The starting design is an antibody Fv that sits against a largely helical, positively charged face of its target, the recombination regulator RecX from Betaproteobacteria.

Target sequence: MSALRDKLLNLLARREYSRAELWQRLVRETTGEVEQQQLAALLDDYQARGWLSDRRFAQAWVNSHLRRHGSLRLRQDLAQRGVSREDIAEALAELPDELSRAREVWQRKFGQLPQDQKEYAKQMRFLASRGFAFDIAQQVLKPPRE

Starting design: VH: DVQLQESGPSLVKPSQTLSLTCSVTGDSITSGYWSWIRKFPGNRLEYMGYVLDIDFGEYNPSLKSRISITRDTSKNQYYLDLNSVTTEDTATYYCANPVYFYWGQGTLVTVSA VL: DIVLTQSPATLSVTPGNSVSLSCRASQSVDDELHWYQQKSHESPRLLIKFASTLESGIPSRFSGSGSGTDFTLSINSVETEDFGMYFCQQDDDWPLTFGGGTKLEIK

Predicted complex (target, then binder):
Amino acid sequence: MSALRDKLLNLLARREYSRAELWQRLVRETTGEVEQQQLAALLDDYQARGWLSDRRFAQAWVNSHLRRHGSLRLRQDLAQRGVSREDIAEALAELPDELSRAREVWQRKFGQLPQDQKEYAKQMRFLASRGFAFDIAQQVLKPPRE
Amino acid sequence: DVQLQESGPSLVKPSQTLSLTCSVTGDSITSGYWSWIRKFPGNRLEYMGYVLDIDFGEYNPSLKSRISITRDTSKNQYYLDLNSVTTEDTATYYCANPVYFYWGQGTLVTVSA
Amino acid sequence: DIVLTQSPATLSVTPGNSVSLSCRASQSVDDELHWYQQKSHESPRLLIKFASTLESGIPSRFSGSGSGTDFTLSINSVETEDFGMYFCQQDDDWPLTFGGGTKLEIK
Repeated sequence: MSALRDKLLNLLARREYSRAELWQRLVRETTGEVEQQQLAALLDDYQARGWLSDRRFAQAWVNSHLRRHGSLRLRQDLAQRGVSREDIAEALAELPDELSRAREVWQRKFGQLPQDQKEYAKQMRFLASRGFAFDIAQQVLKPPRE
Repeated sequence: DVQLQESGPSLVKPSQTLSLTCSVTGDSITSGYWSWIRKFPGNRLEYMGYVLDIDFGEYNPSLKSRISITRDTSKNQYYLDLNSVTTEDTATYYCANPVYFYWGQGTLVTVSA
Repeated sequence: DIVLTQSPATLSVTPGNSVSLSCRASQSVDDELHWYQQKSHESPRLLIKFASTLESGIPSRFSGSGSGTDFTLSINSVETEDFGMYFCQQDDDWPLTFGGGTKLEIK
């Protein structure tokens, strides 16, 4: 337990974590069910004290990734890390305009509208893979003339 | 948490159409990026094709005349049809979402007379 | 099609030692290169996305590096659970392609 507590403190000193993220990272170092219950209680205590916060984690995640990813990806990233739907919705509500972010991501990667159908598909696939919805990607891109 | 699960026949005869279903739970398929990938005996993986929102998609040129990927948003399912199969189409078939990097469990389809 | 060449095809290692797996693309894929692990009868498991970003829940002994055409997956202090197949995959250009794989096995 003291080694786990030291590691937990070192992790939290460097950045925000979600509870689930810390659980995943630390549970493999436990031995048996009793030590797992002690870890859960430790995380509960830190959360109650405000030293561990899914809300702060979600905000930090969004702030550090909003220039690279669309809302669909950010929502999934947070859900995968155990953040509640309420905290996700709160973090995403503060995002800048989605179309402007999509254009910035597109500008950094491509910077030129597609000239043929193959390039249009490539650019559309790129924006979709970054978590931008189809209607947003359509507003960024224009189908090429034949 | 999003889950993808393949279903369909495990045995198909040559010249028939292979039809598979991917059932998606935990998210809606009305938007996103939905794919089919297969793994041949001998560990070769092939990206078969994908569909985005409103039936935009691409098929692997090696399969272009034989493959169709469709979806039914009311059932939250998407589908693979592969026409005119041969024994070389024997593989494990996966549905996948590359935005989230989720894969289904895979389903082995054997093409044999 | 972009060909991803993985080497070596088989890598034998004693647990506790460190290894590196190579993936070379026939043309630049920028950082659009992902690494998967697949064990027998399991679905591929994402390890590294976008060349170097460790996926959530993956042990920190895994790391990725490279850009353009040359990519490396590193495993520090291999554990017995790490044995299996490793694939790289590019999603820069259509059709999307996978490497032929590297089998990591116990020495």

All structures here, and all judgments of whether a mutation strengthens, weakens or preserves binding, are computed rather than measured. Binder residues carry the prefix VH or VL, and unprefixed residues belong to RecX. Numbering is sequential along each chain, with no antibody scheme applied.

The first two VH loops cover the helix running from Y120 to S129 and reach F134 just beyond it, while the third meets R73, Q76 and S129. Acidic VL residues form salt bridges with K109, K122 and R130. Both chains converge on R125.

## Design 1

The mutations are VH I54P + VH Y100W + VL W94F. In the starting design, these positions rest against F134, Q76 and R125, respectively. The variant is expected to be a much weaker binder, so the start remains the running best.

The proline loses F134, although the new tryptophan reaches L72, R73 and Q76 and the phenylalanine keeps R125. Proline may distort its loop, and a wider footprint elsewhere does not rescue the design.

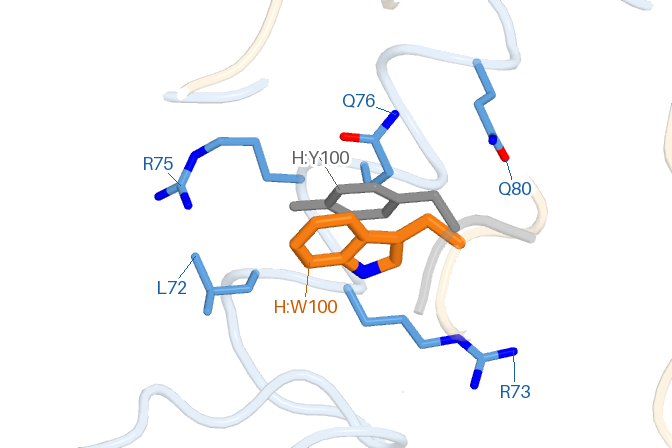
VH Y100W near L72, R73, Q76 and Q80, with the old side chain gray, the new one orange and target residues blue. These views use one predicted model apiece and draw its polar contacts as dashes; a bond that most other predictions lack is treated as absent in the text.

## Design 2

VH S31T + VH L52G + VL D92E changes a serine that grazes L72, a leucine lying on M124 and A128, and an aspartate paired with K122. The modelled interface deteriorates sharply, and the mutations are dropped.

The variant cannot be placed reliably, so its contacts are unknown. Glycine is a plausible culprit, since it removes a hydrophobic side chain and loosens the backbone.

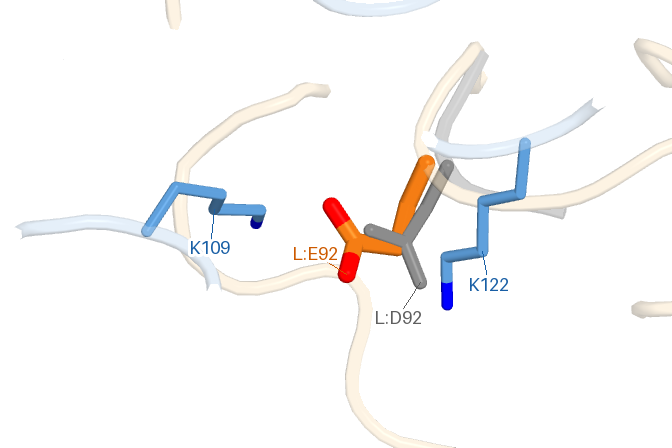
VL D92E, laid onto the earlier design's pose, near K109 and K122.

## Design 3

VH D55T + VH F101G + VL S52D alters three residues with no steady hold on RecX. The combination is predicted to be advantageous and becomes the running best.

The new residues make no lasting contact either, but VL E55 gains a salt bridge with R73. The benefit may be indirect, perhaps through a change in how the loops settle.

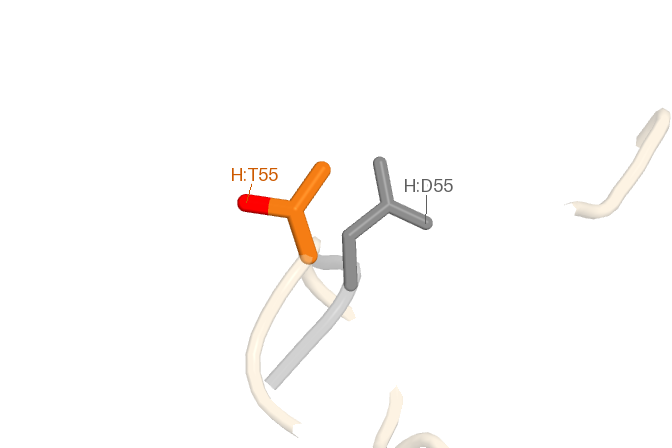
VH D55T, with no target residue close enough to be drawn.

## Design 4

In VH Y100L + VL F50Q + VL D93Y, the outgoing tyrosine touches R73 and Q76, the phenylalanine lies on R130, and the aspartate skims K118 and R125. Together the mutations are predicted to be very damaging, and design 3 stays.

The leucine holds Q76, adding a backbone hydrogen bond, but loses R73. The glutamine keeps R130, and the new tyrosine remains peripheral. VL E55 also loses its bridge to R73, and VH Y102 its hydrogen bond to Q80, suggesting a looser grip on that helix.

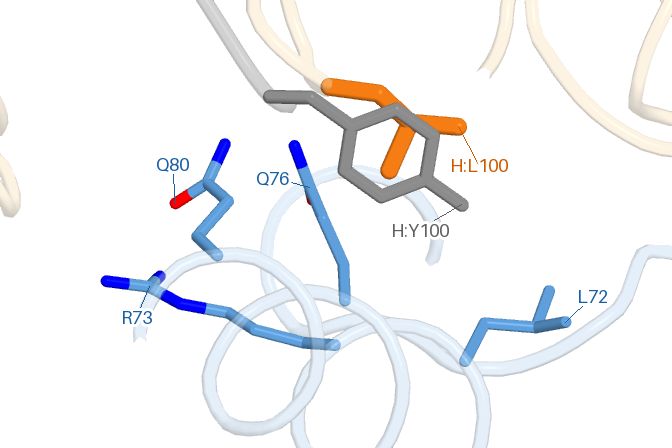
VH Y100L beside L72, R73, Q76 and Q80.

## Design 5

VH Y100L + VL E32P + VL E55K replaces the same tyrosine and two glutamates, the first bridging to K109 and R130 and the second to R73. This is predicted to destabilize the complex severely, and nothing is kept.

No dependable binding arrangement emerges. Removing two acids and adding a lysine probably suits this basic surface poorly, and proline may also strain its loop.

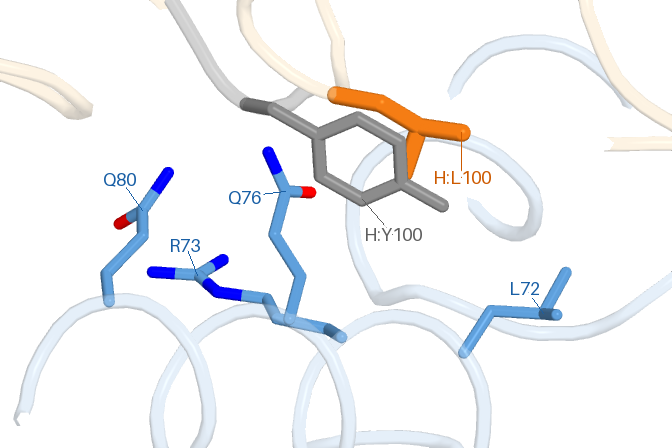
VH Y100L with L72, R73, Q76 and Q80.

## Design 6

VH S31N + VH Y33I + VL F50D changes the serine at the edge of L72, a tyrosine on A128 and S129, and the phenylalanine on R130. The modelled interface improves over design 3, making this the running best.

The asparagine settles against L72 and A133, and the isoleucine keeps A128 and S129. VL D50 takes over the R73 salt bridge from VL E55, while VL L96 gains contact with R125. Closer packing and an added acid facing a basic surface could both help, but their contributions cannot be separated.

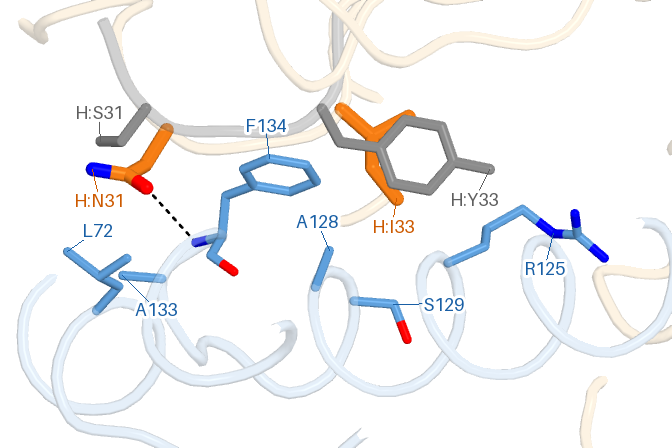
VH Y33I + VH S31N near L72, R125, A128, S129 and A133.

## Design 7

Next comes VH D27R + VH I33H + VL E32L. The aspartate brushes Q76, the isoleucine covers A128 and S129, and the glutamate pairs with K109 and R130 while touching F126. The set is predicted to be tolerated, without clear gain, so design 6 stays.

The arginine hydrogen-bonds to Q76, and the histidine keeps the old contacts while bonding to the R125 backbone. The leucine retains only F126. The new hydrogen bonds may offset the lost salt bridges.

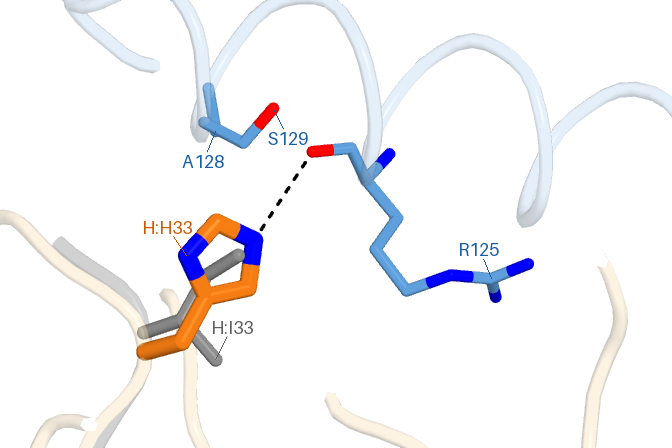
VH I33H beside R125, A128 and S129.

## Design 8

VH D53Y + VH F56I + VH Y102T replaces an aspartate on F134, a phenylalanine spanning Y120, A121, M124 and F134, and a tyrosine hydrogen-bonded to Q76 and Q80. The result is expected to be a weaker binder than the running best and is set aside.

VH Y53 packs broadly around A128 and F134 and bonds to the target backbone. However, the isoleucine misses F134, and the threonine scarcely reaches Q80. Losing the reach of two aromatic side chains apparently outweighs the gains.

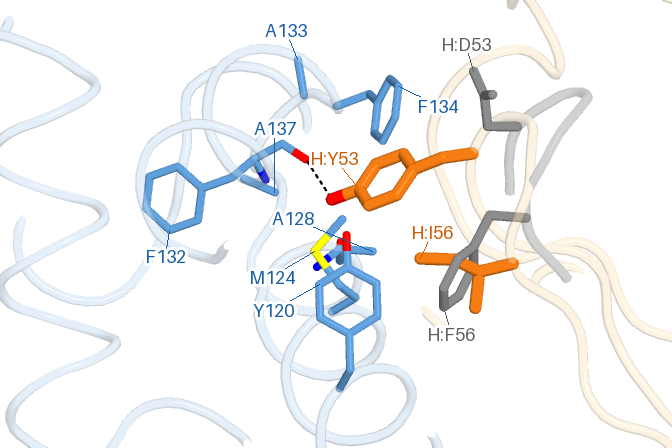
VH D53Y + VH F56I among Y120, M124, A128, F132, A133, F134 and A137.

## Design 9

With VH I33D + VH Y100S + VL E32F, the contacts at stake are the isoleucine's with A128 and S129, the tyrosine's with R73, Q76 and Q80, and the glutamate's with K109, F126 and R130. The combination is predicted to be very harmful and is discarded.

The aspartate keeps only A128 and the serine only R73. The phenylalanine packs widely but cannot form salt bridges. VH Y102 also loses its hydrogen bonds to Q76 and Q80, so VH Y100 may help position its neighbour.

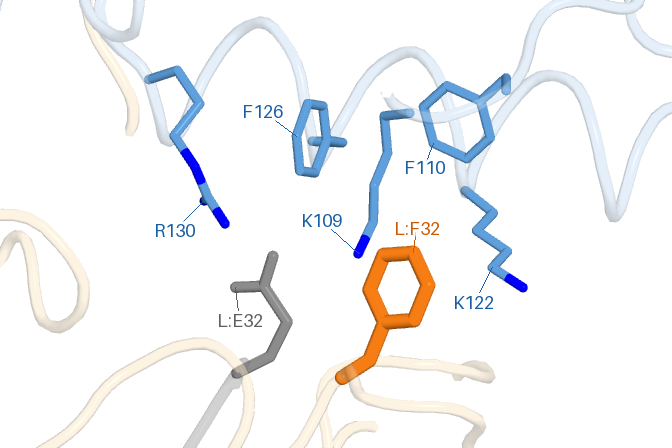
VL E32F among K109, F110, K122, F126 and R130.

## Design 10

VH Y50F + VH T55F + VH V99L alters a tyrosine against R125, a threonine just reaching F134, and a valine on S129. The modelled interface deteriorates, leaving design 6 in place.

VH F50 and VH L99 keep the same partners, while VH F55 finds no steady one. The contacts do not explain this loss.

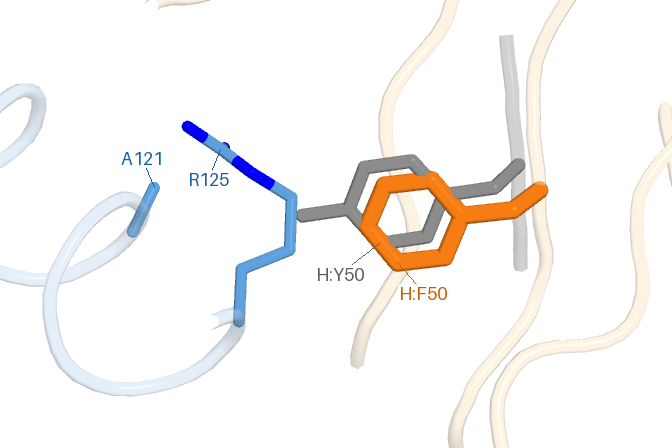
VH Y50F beside A121 and R125.

## Design 11

VH N31Y + VH I33E + VL L96W changes the asparagine on L72 and A133, the isoleucine on A128 and S129, and the leucine on R125. These mutations are predicted to destabilize the complex and are not carried forward.

The tyrosine loses the asparagine's contacts, while the tryptophan stays on R125. The glutamate trades its predecessor's packing for a salt bridge to R125. VL D91 gains one too, but VH E58 loses its own. The acids may be competing for one arginine, giving little return for the lost packing.

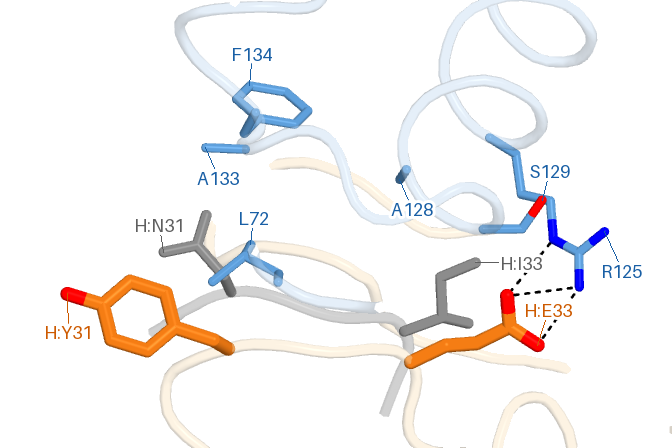
VH I33E + VH N31Y near L72, R125, A128, S129 and A133.

## Design 12

The mutations are VH Y100L + VL S56M + VL L96R. Beforehand, the tyrosine engages R73, Q76 and Q80, the serine touches R81, and the leucine touches R125. The change is predicted to be damaging, so the running best holds.

VH L100 again lacks R73, and although the methionine adds E21, VL E81 loses a salt bridge with R28. VL R96 puts positive charge beside R125, where repulsion is a likely cost.

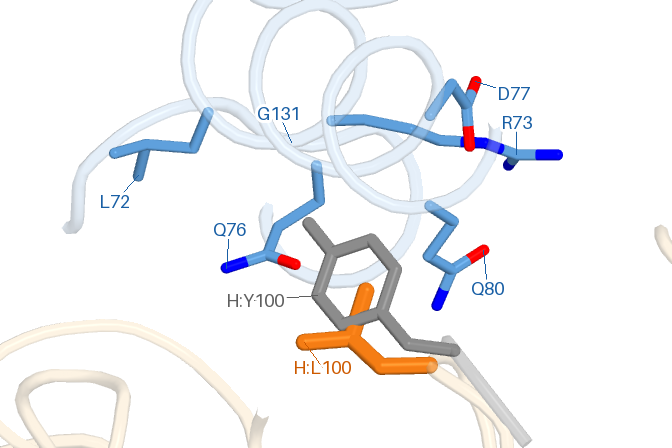
VH Y100L near L72, R73, Q76, D77 and Q80.

## Design 13

VH D27Q + VL D91V + VL D92N removes three acids. The first two only graze Q76 and R125, respectively, while the third pairs with K122 and makes a backbone hydrogen bond to R125. The set is predicted to be harmless but no better, and design 6 is retained.

All three replacements make only glancing contact, yet VL D93 picks up the K122 salt bridge. A neighbouring acid can apparently stand in for the lost one.

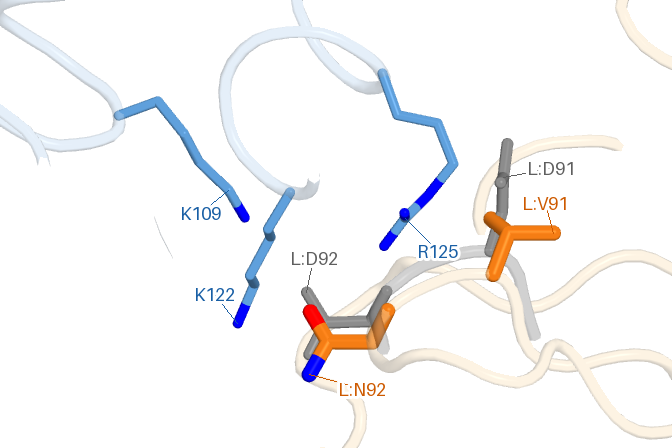
VL D92N + VL D91V near K109, K122 and R125.

## Design 14

VH D53S + VH F56L + VH V99T replaces the aspartate on F134, the phenylalanine across Y120, A121, M124 and F134, and the valine on S129. Predicted binding is about the same, and the running best is unchanged.

The serine and threonine keep the old partners, while the leucine covers just A121 and M124. This patch seems to accept a smaller hydrophobic residue, though a new hydrogen bond from VL S56 to the Q80 backbone may compensate.

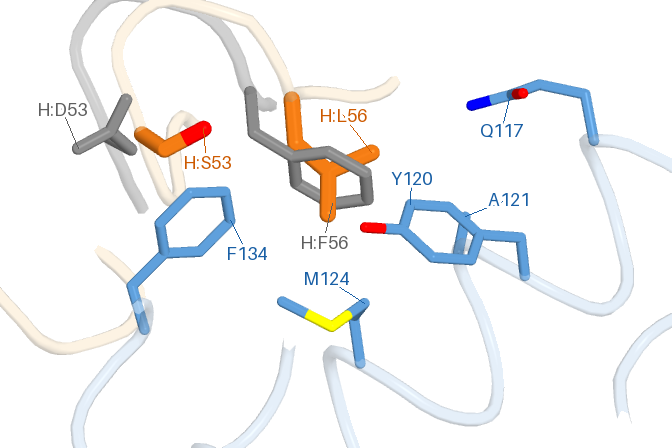
VH F56L + VH D53S near Y120, A121, M124 and F134.

## Design 15

VH E58M + VH Y102Q + VL D30Y changes a glutamate that touches A121 and pairs with R125, the tyrosine bonded to Q76 and Q80, and an aspartate paired with K109. This variant is expected to be a far weaker binder and is rejected.

The methionine hardly reaches A121, and the other two lose steady contact. The Fv shifts, pulling its first VH loop off L72, A128 and S129. The removed polar interactions probably help fix its orientation.

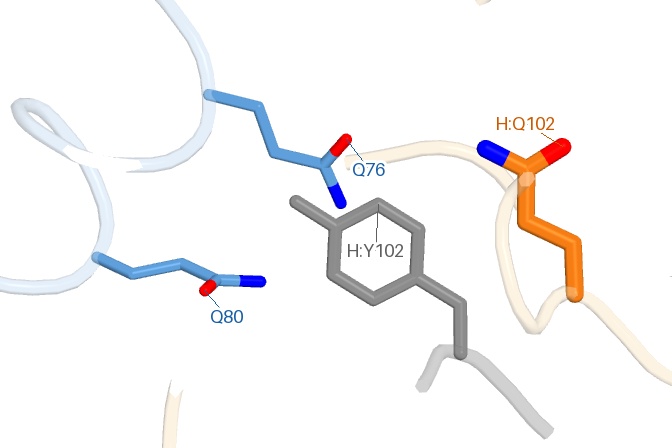
VH Y102Q beside Q76 and Q80.

## What the predictions favor

The overall best is design 6, carrying VH S31N + VH Y33I + VH D55T + VH F101G + VL F50D + VL S52D. It is expected to be a much stronger binder than the start, and its interface is modelled with confidence.

Its sequence: VH: DVQLQESGPSLVKPSQTLSLTCSVTGDSITNGIWSWIRKFPGNRLEYMGYVLDITFGEYNPSLKSRISITRDTSKNQYYLDLNSVTTEDTATYYCANPVYGYWGQGTLVTVSA VL: DIVLTQSPATLSVTPGNSVSLSCRASQSVDDELHWYQQKSHESPRLLIKDADTLESGIPSRFSGSGSGTDFTLSINSVETEDFGMYFCQQDDDWPLTFGGGTKLEIK

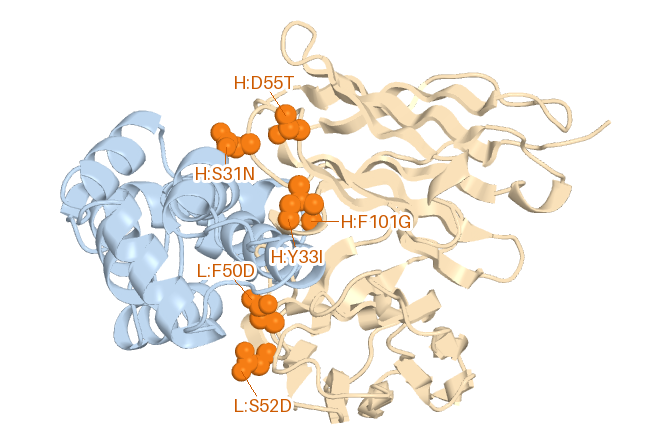
The whole final complex, with RecX pale blue, the binder pale orange and side chains that differ from the start as orange spheres.

Because the mutations come in groups, preferences at single positions are inferences. The predictions favor hydrophobic side chains at VH 52 and VH 56 over M124 and F134, and an uncharged residue such as isoleucine at VH 33 against A128 and S129. They favor tyrosines at VH 100 and VH 102 along R73, Q76 and Q80, since every design replacing either fares worse.

Around this packing, they favor acids facing the target's basic residues: VH E58 at R125, VL D30 at K109, VL D50 at R73, and VL D92 or VL D93 at K122. VL E32 serves K109 and R130, though leucine is tolerated there in one combination. VH Y50, VL W94 and VL L96 supply aromatic and aliphatic packing around R125.

The predictions argue against positive charge beside R125 or at VL 55, acids at VH 33, and proline or glycine in place of contacting loop residues. They also discourage giving up established packing and hydrogen bonds merely to let a bulkier residue touch more of RecX.